The surface this binder covers belongs to an ATPase from Pseudomonadota. It is a patch of strands and loops rich in aromatic side chains, with acidic and basic residues around it and a helical stretch to one side.

Target sequence: MMSKLTLRYRHDPSFFDHDLPRDDFGRLWIAVETDRFSGKGGFWAQWQDVQEFGEALARFPITEGQPVVAQWGFNFLEGNDLIIRLEIVPFDSRGNLAVRFEVADDVEPQYRARGFFLTNYPELETFHLDIAQLIKGATEEAVLMGS

Starting minibinder, 69 residues long: SRSERRQLFFVRLKSGTQLLLLVDLDGDTDIFAVIGDEAKKIEISDLPGVEIEVTVTDDEIIVTVTEHQ

All structures here are models, and whether a substitution strengthens, weakens or maintains binding is decided by computation, not by measurement. Each variant changes the binder and is compared with the template, the best design so far.

Q: Binder Arg6, in a loop, forms a salt bridge with target Asp23 and a backbone hydrogen bond to target Gln46. Is predicted binding preserved, improved or reduced following Arg6Gly?

A: Preserved. The salt bridge goes, as does the contact of binder Leu22 with target Phe25, but glycine keeps the backbone bond. The arginine side chain seems dispensable, and the template stays as it is.

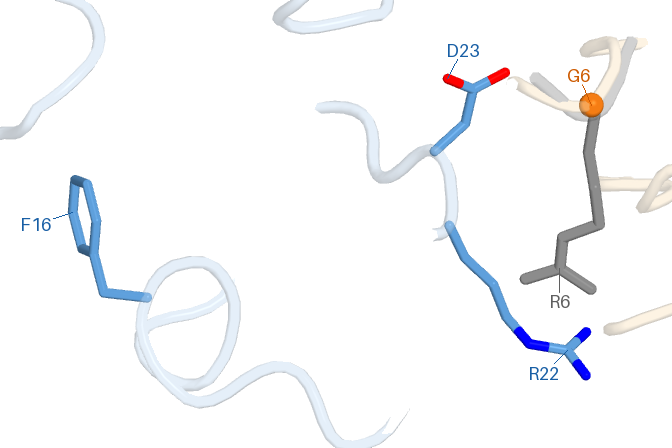
Arg6Gly is shown with the old side chain in gray, the new residue in orange, and target Phe16, Arg22 and Asp23 in blue. These views use one predicted model apiece and draw its polar contacts as dashes; only those that persist from model to model count as bonds in the text.

Q: Binder Leu8, on the first strand, rests against target Phe25 and Gln46. Is the Leu8Phe variant worth pursuing for binding?

A: No, it is predicted to bind far worse. Phenylalanine touches the same residues, and binder Arg12 even gains contact with target Phe74, so the contacts alone do not explain the drop. The ring may be too bulky for this site.

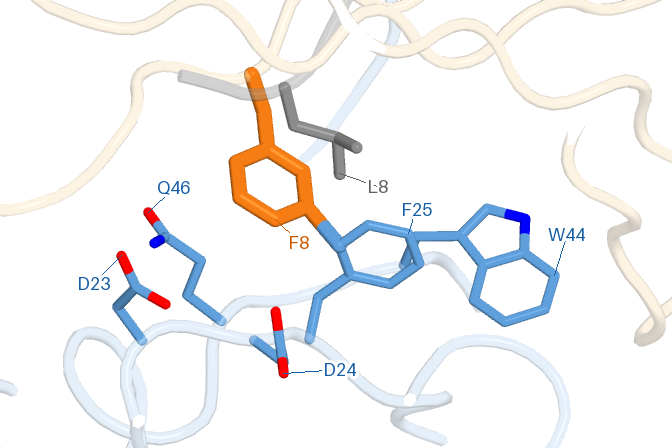
Leu8Phe is shown with target Asp23, Phe25, Trp44 and Gln46.

Q: Binder Phe10, also on the first strand, sits among target Phe43, Trp44 and Phe74, with a backbone hydrogen bond to target Asn75. Is Phe10Val favourable or unfavourable for binding?

A: Favourable in the prediction, and this variant becomes the template. Valine keeps the aromatic neighbours, though the Asn75 bond is absent from this model. Binder Leu8 gains packing against target Trp44 and a backbone hydrogen bond to target Gln46, while binder Arg12 reaches target Phe74. A smaller side chain that suits strands probably lets this whole segment settle more closely.

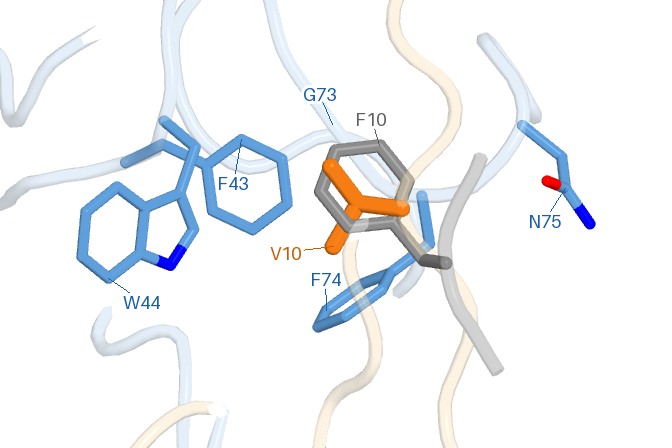
Phe10Val is shown with target Phe43, Trp44, Phe74 and Asn75.

Q: Binder Glu38, on the fourth strand, only grazes target Arg10 and Trp44. Does Glu38Asp weaken the interaction between binder and target?

A: No, the computed interaction is essentially unaffected. The new aspartate forms a salt bridge with target Arg10 while binder Asp37 loses its own, so one charge pair appears to replace another. The template keeps Glu38.

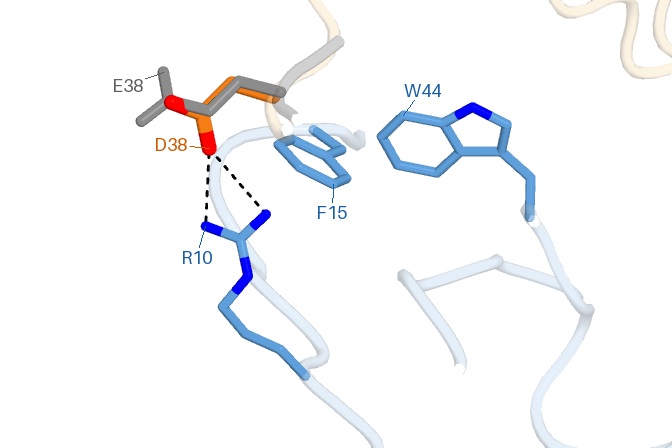
Glu38Asp is shown beside target Arg10, Phe15 and Trp44.

Q: Binder Val11, on the first strand, makes only glancing contact with target Phe74. Does Val11Phe sacrifice binding strength?

A: No, predicted strength improves, and the template now carries Phe10Val+Val11Phe. The new ring lies against target Asn75, while binder Asp37 loses contact with target Trp29. Covering more of the target's loop may account for the gain.

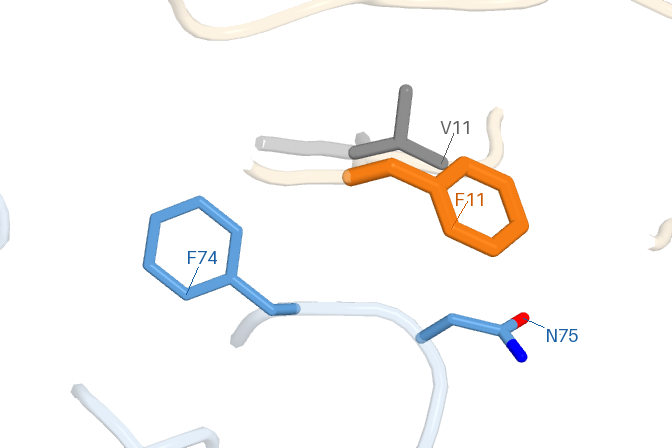
Val11Phe is shown next to target Phe74 and Asn75.

Q: Binder Glu4 lies in a loop and has no lasting contact with the target. Is modelled binding preserved, improved or reduced following Glu4Asp?

A: Preserved. Aspartate finds no steady partner either, so shortening this acidic side chain presumably changes little at the interface. The substitution is not carried forward.

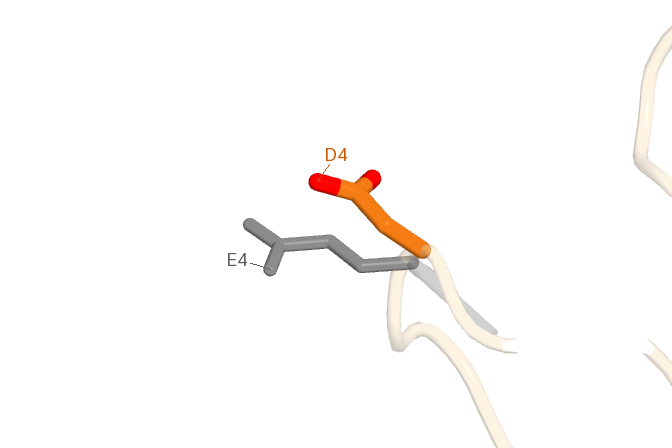
Glu4Asp is shown with no target residue near enough to draw.

Q: Binder Gln18, on the second strand, hydrogen-bonds to target Trp44 and Asp106 and leans on target Phe74. Is the Gln18Lys variant worth pursuing for binding?

A: No, it is expected to bind worse. Lysine stays against Phe74 and forms a salt bridge with Asp106, but the hydrogen bond to Trp44 disappears, as does binder Val10's packing on that ring. An amide can both donate and accept hydrogen bonds, whereas lysine only donates, which may be why the charge pair is a poor trade.

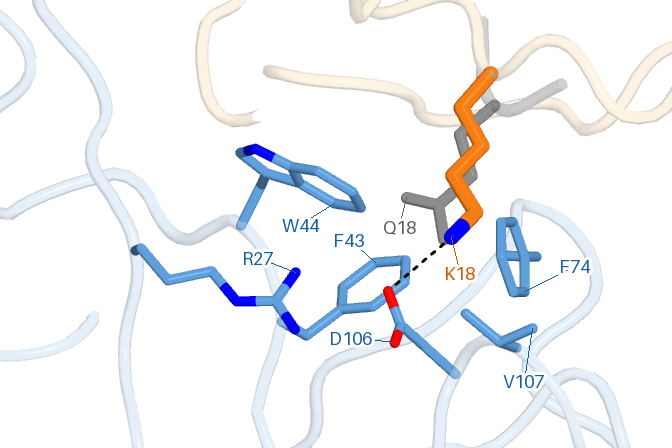
Gln18Lys is shown with target residues including Trp44, Phe74 and Asp106.

Q: In the current template, binder Val10 nestles against target Phe43, Trp44 and Phe74, and its backbone pairs with that of target Asn75. Is Val10Tyr favourable or unfavourable for binding?

A: Strongly unfavourable, by prediction. Tyrosine keeps those contacts and adds a hydrogen bond to the backbone of Trp44, but its neighbours pay. Binder Leu8 loses its packing on Trp44, binder Gln18 loses its bond to that residue while gaining one to the backbone of target Asp106, and binder Phe11 leaves Asn75. Since valine also outperforms phenylalanine here, a large ring probably props the surfaces apart.

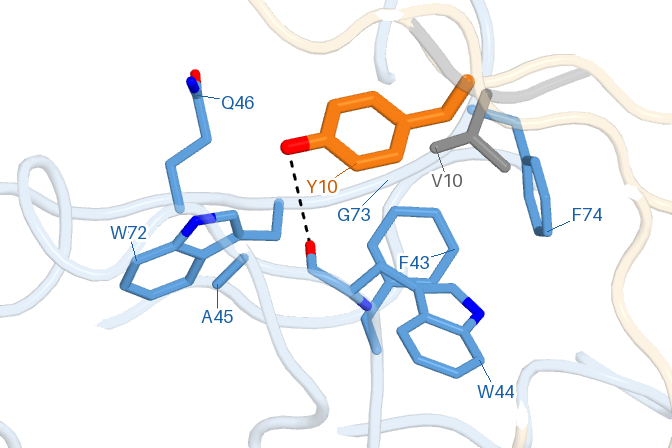
Val10Tyr is shown with target residues including Phe43, Trp44, Ala45 and Phe74.

Q: Binder Phe11 lies against target Asn75. Does Phe11Thr weaken the interaction?

A: No, the modelled interaction is much the same. Threonine hydrogen-bonds to Asn75, and binder Phe9 gains contact with target Asn75 and Phe76, which may make up for the missing ring. Both phenylalanine and threonine engage Asn75, unlike the original valine. The template retains Phe11.

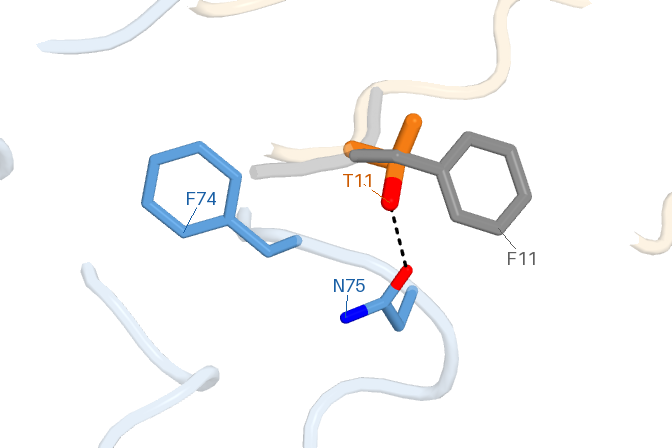
Phe11Thr is shown next to target Phe74 and Asn75.

Q: Binder Arg2, in the loop at the start of the chain, forms a salt bridge with target Asp49. Does Arg2Leu sacrifice binding strength?

A: No, predicted strength is preserved. Leucine makes no stable target contact, and the salt bridge between binder Arg12 and target Asp81 also disappears. These charge pairs seem to add little, perhaps because water competes for them. The template is unchanged.

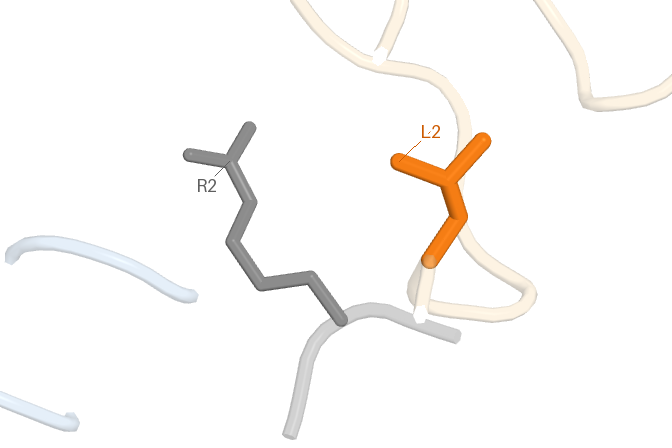
Arg2Leu is shown with the old binder laid onto the new pose and no target residue close enough to draw.

Q: Binder Val34, on the third strand, touches target Trp44. Is computed binding preserved, improved or reduced following Val34Asp?

A: Preserved. Aspartate only brushes Trp44, while binder Asp37 regains contact with target Trp29. Burying a charge is usually costly, so this tolerance suggests a position at the rim of the interface. Val34 stays in the template.

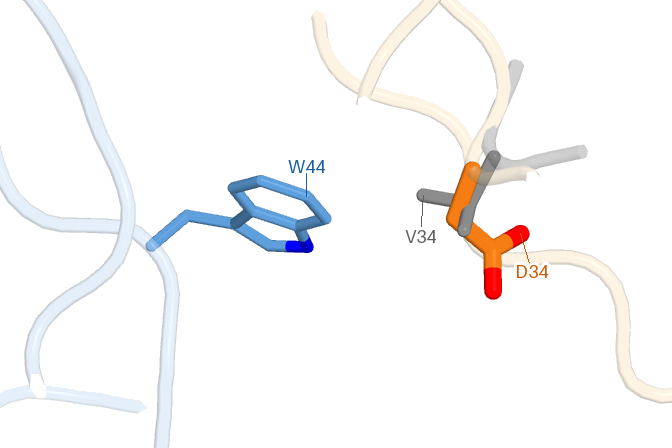
Val34Asp is shown beside target Trp44.

Q: Binder Arg6 now hydrogen-bonds to the backbone of target Arg22, and its own backbone still bonds to target Gln46. Is the Arg6Pro variant worth pursuing?

A: Not for binding, which is predicted to be unchanged, so the template keeps arginine. Proline drops the Arg22 bond and retains the one to Gln46. As with glycine, the backbone seems able to do this position's work.

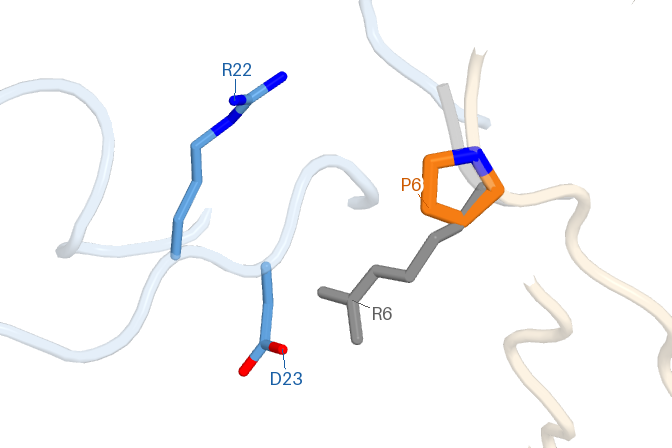
Arg6Pro is shown with target Arg22 and Asp23.

Q: Binder Ala39, on the fourth strand, sits against target Phe25 and Trp44. Is Ala39Leu favourable or unfavourable for binding?

A: Neither; it looks neutral in the prediction and is not adopted. Leucine keeps both contacts and reaches target Phe15, and binder Leu22 meets target Phe16. However, binder Asp37 loses its backbone hydrogen bond and salt bridge to target Arg10, so gains and losses may cancel.

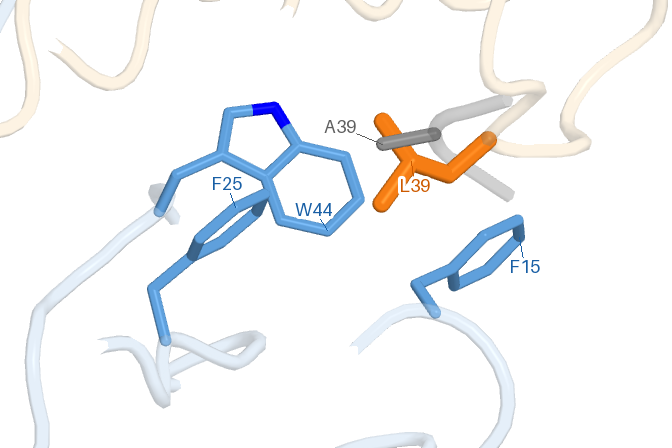
Ala39Leu is shown with target Phe15, Phe25 and Trp44.

Q: Starting again from binder Ala39 against target Phe25 and Trp44, does Ala39Thr weaken the interaction?

A: No, the predicted interaction is about the same. Threonine keeps the aromatic contacts, touches target Asp12 and hydrogen-bonds to target Asp12 and Ser14. Those bonds may merely repay the cost of stripping water from the polar groups. The template retains alanine.

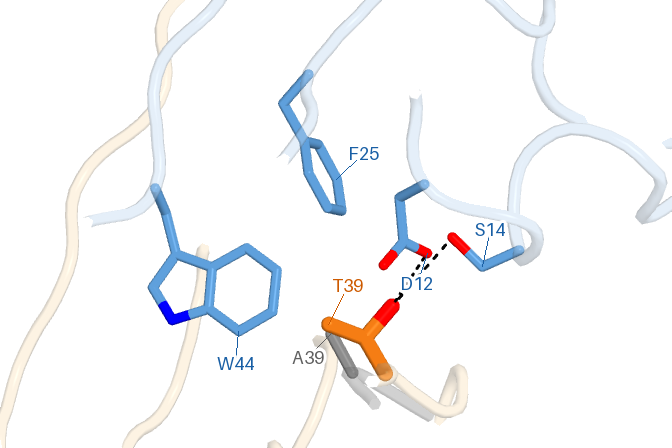
Ala39Thr is shown with target Asp12, Ser14, Phe25 and Trp44.

Q: Binder Gln18 links target Trp44 and Asp106 through hydrogen bonds while touching target Phe74. Does Gln18Phe sacrifice binding strength?

A: Yes, predicted strength falls. The ring lies against Phe74 and Asp106 but cannot make either hydrogen bond. Elsewhere, binder Arg12 loses its salt bridge to target Asp81, and binder Arg6 comes near the like charge of target Arg22. Lysine and phenylalanine both give up the bond to Trp44, which points to it as a valuable one.

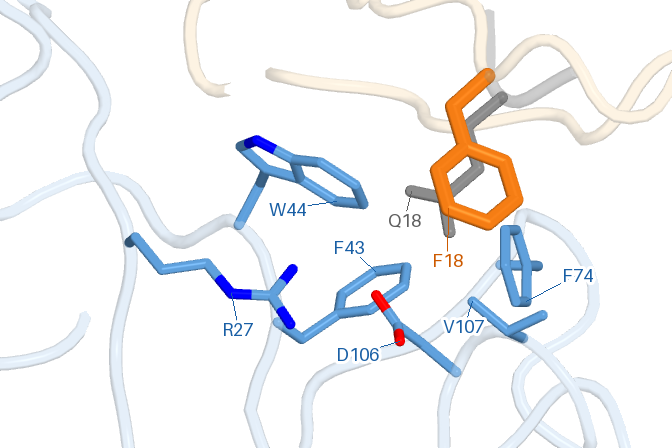
Gln18Phe is shown with target residues including Trp44, Phe74 and Asp106.

Q: Binder Leu20, on the second strand, presses against target Phe25 and Trp44. Is predicted binding preserved, improved or reduced following Leu20Trp?

A: Greatly reduced. Tryptophan keeps both partners and reaches target Phe15, but the binder shifts on the target. Binder Val34 and Ala39 also meet Phe15, and binder Arg12 bonds to the backbone of target Asp106. In exchange, binder Leu8 and Val10 come off Trp44, and binder Phe32 comes off Phe25. The large indole probably levers the central packing apart.

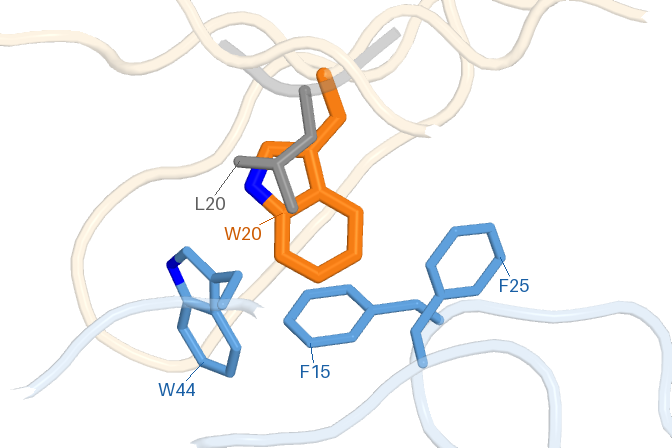
Leu20Trp is shown with target Phe15, Phe25 and Trp44.

Q: Binder Leu8 now fits against target Phe25, Trp44 and Gln46, with a backbone hydrogen bond to Gln46. Is the Leu8Tyr variant worth pursuing for binding?

A: No, it is predicted to bind much worse. Tyrosine still touches Gln46 and hydrogen-bonds to the backbone of Trp44, but it loses the packing on both aromatic rings and the backbone bond to Gln46. Together with Leu8Phe, this suggests a site that accommodates leucine's branched shape and is poorly suited to a flat ring.

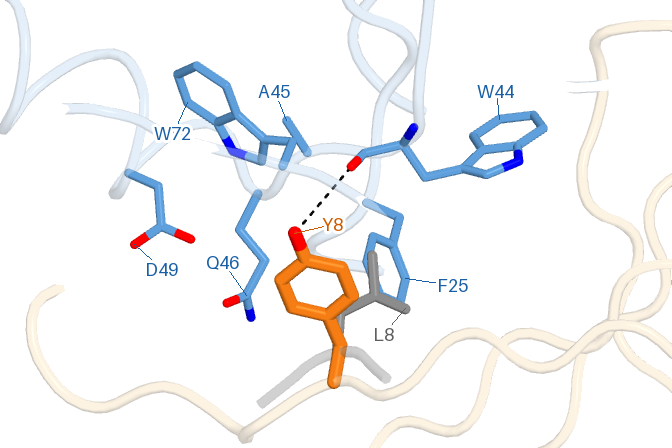
Leu8Tyr is shown with target residues including Phe25, Trp44 and Gln46.

The best design overall is Phe10Val+Val11Phe. It is predicted to bind better than the starting design, and its interface is modelled with confidence.

Final sequence: SRSERRQLFVFRLKSGTQLLLLVDLDGDTDIFAVIGDEAKKIEISDLPGVEIEVTVTDDEIIVTVTEHQ

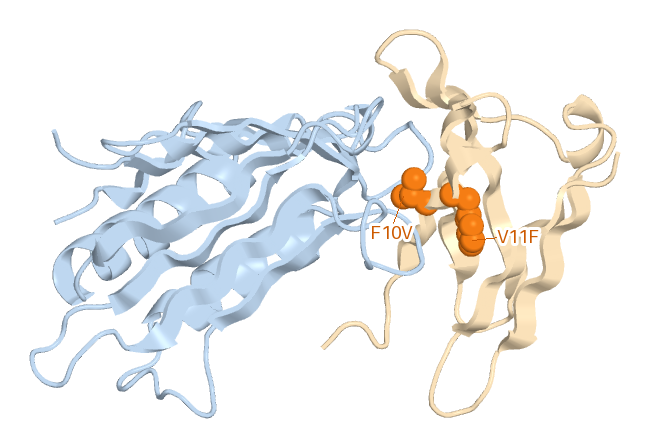
The final complex is shown with the target in pale blue, the binder in pale orange and the side chains of Phe10Val+Val11Phe as orange spheres.

For this target, the predictions favour compact aliphatic side chains against the aromatic patch of target Phe25, Phe43, Trp44 and Phe74. Binder positions 8, 10 and 20 appear to carry that interface, with leucine, valine and leucine preferred over every aromatic alternative tried. Binder position 18 does best with glutamine, whose amide bonds to both target Trp44 and Asp106. Binder position 11 benefits from engaging target Asn75, either through phenylalanine's packing or threonine's hydrogen bond.

Binder positions 2, 4, 6, 34, 38 and 39 tolerate the substitutions tried, with no predicted gain. What the predictions discourage is an aromatic ring at binder position 8, 10 or 20, and the loss of the amide at position 18. An extra hydrogen bond or salt bridge is no sure sign of better predicted binding, especially when neighbouring binder residues lose their hold on target Trp44.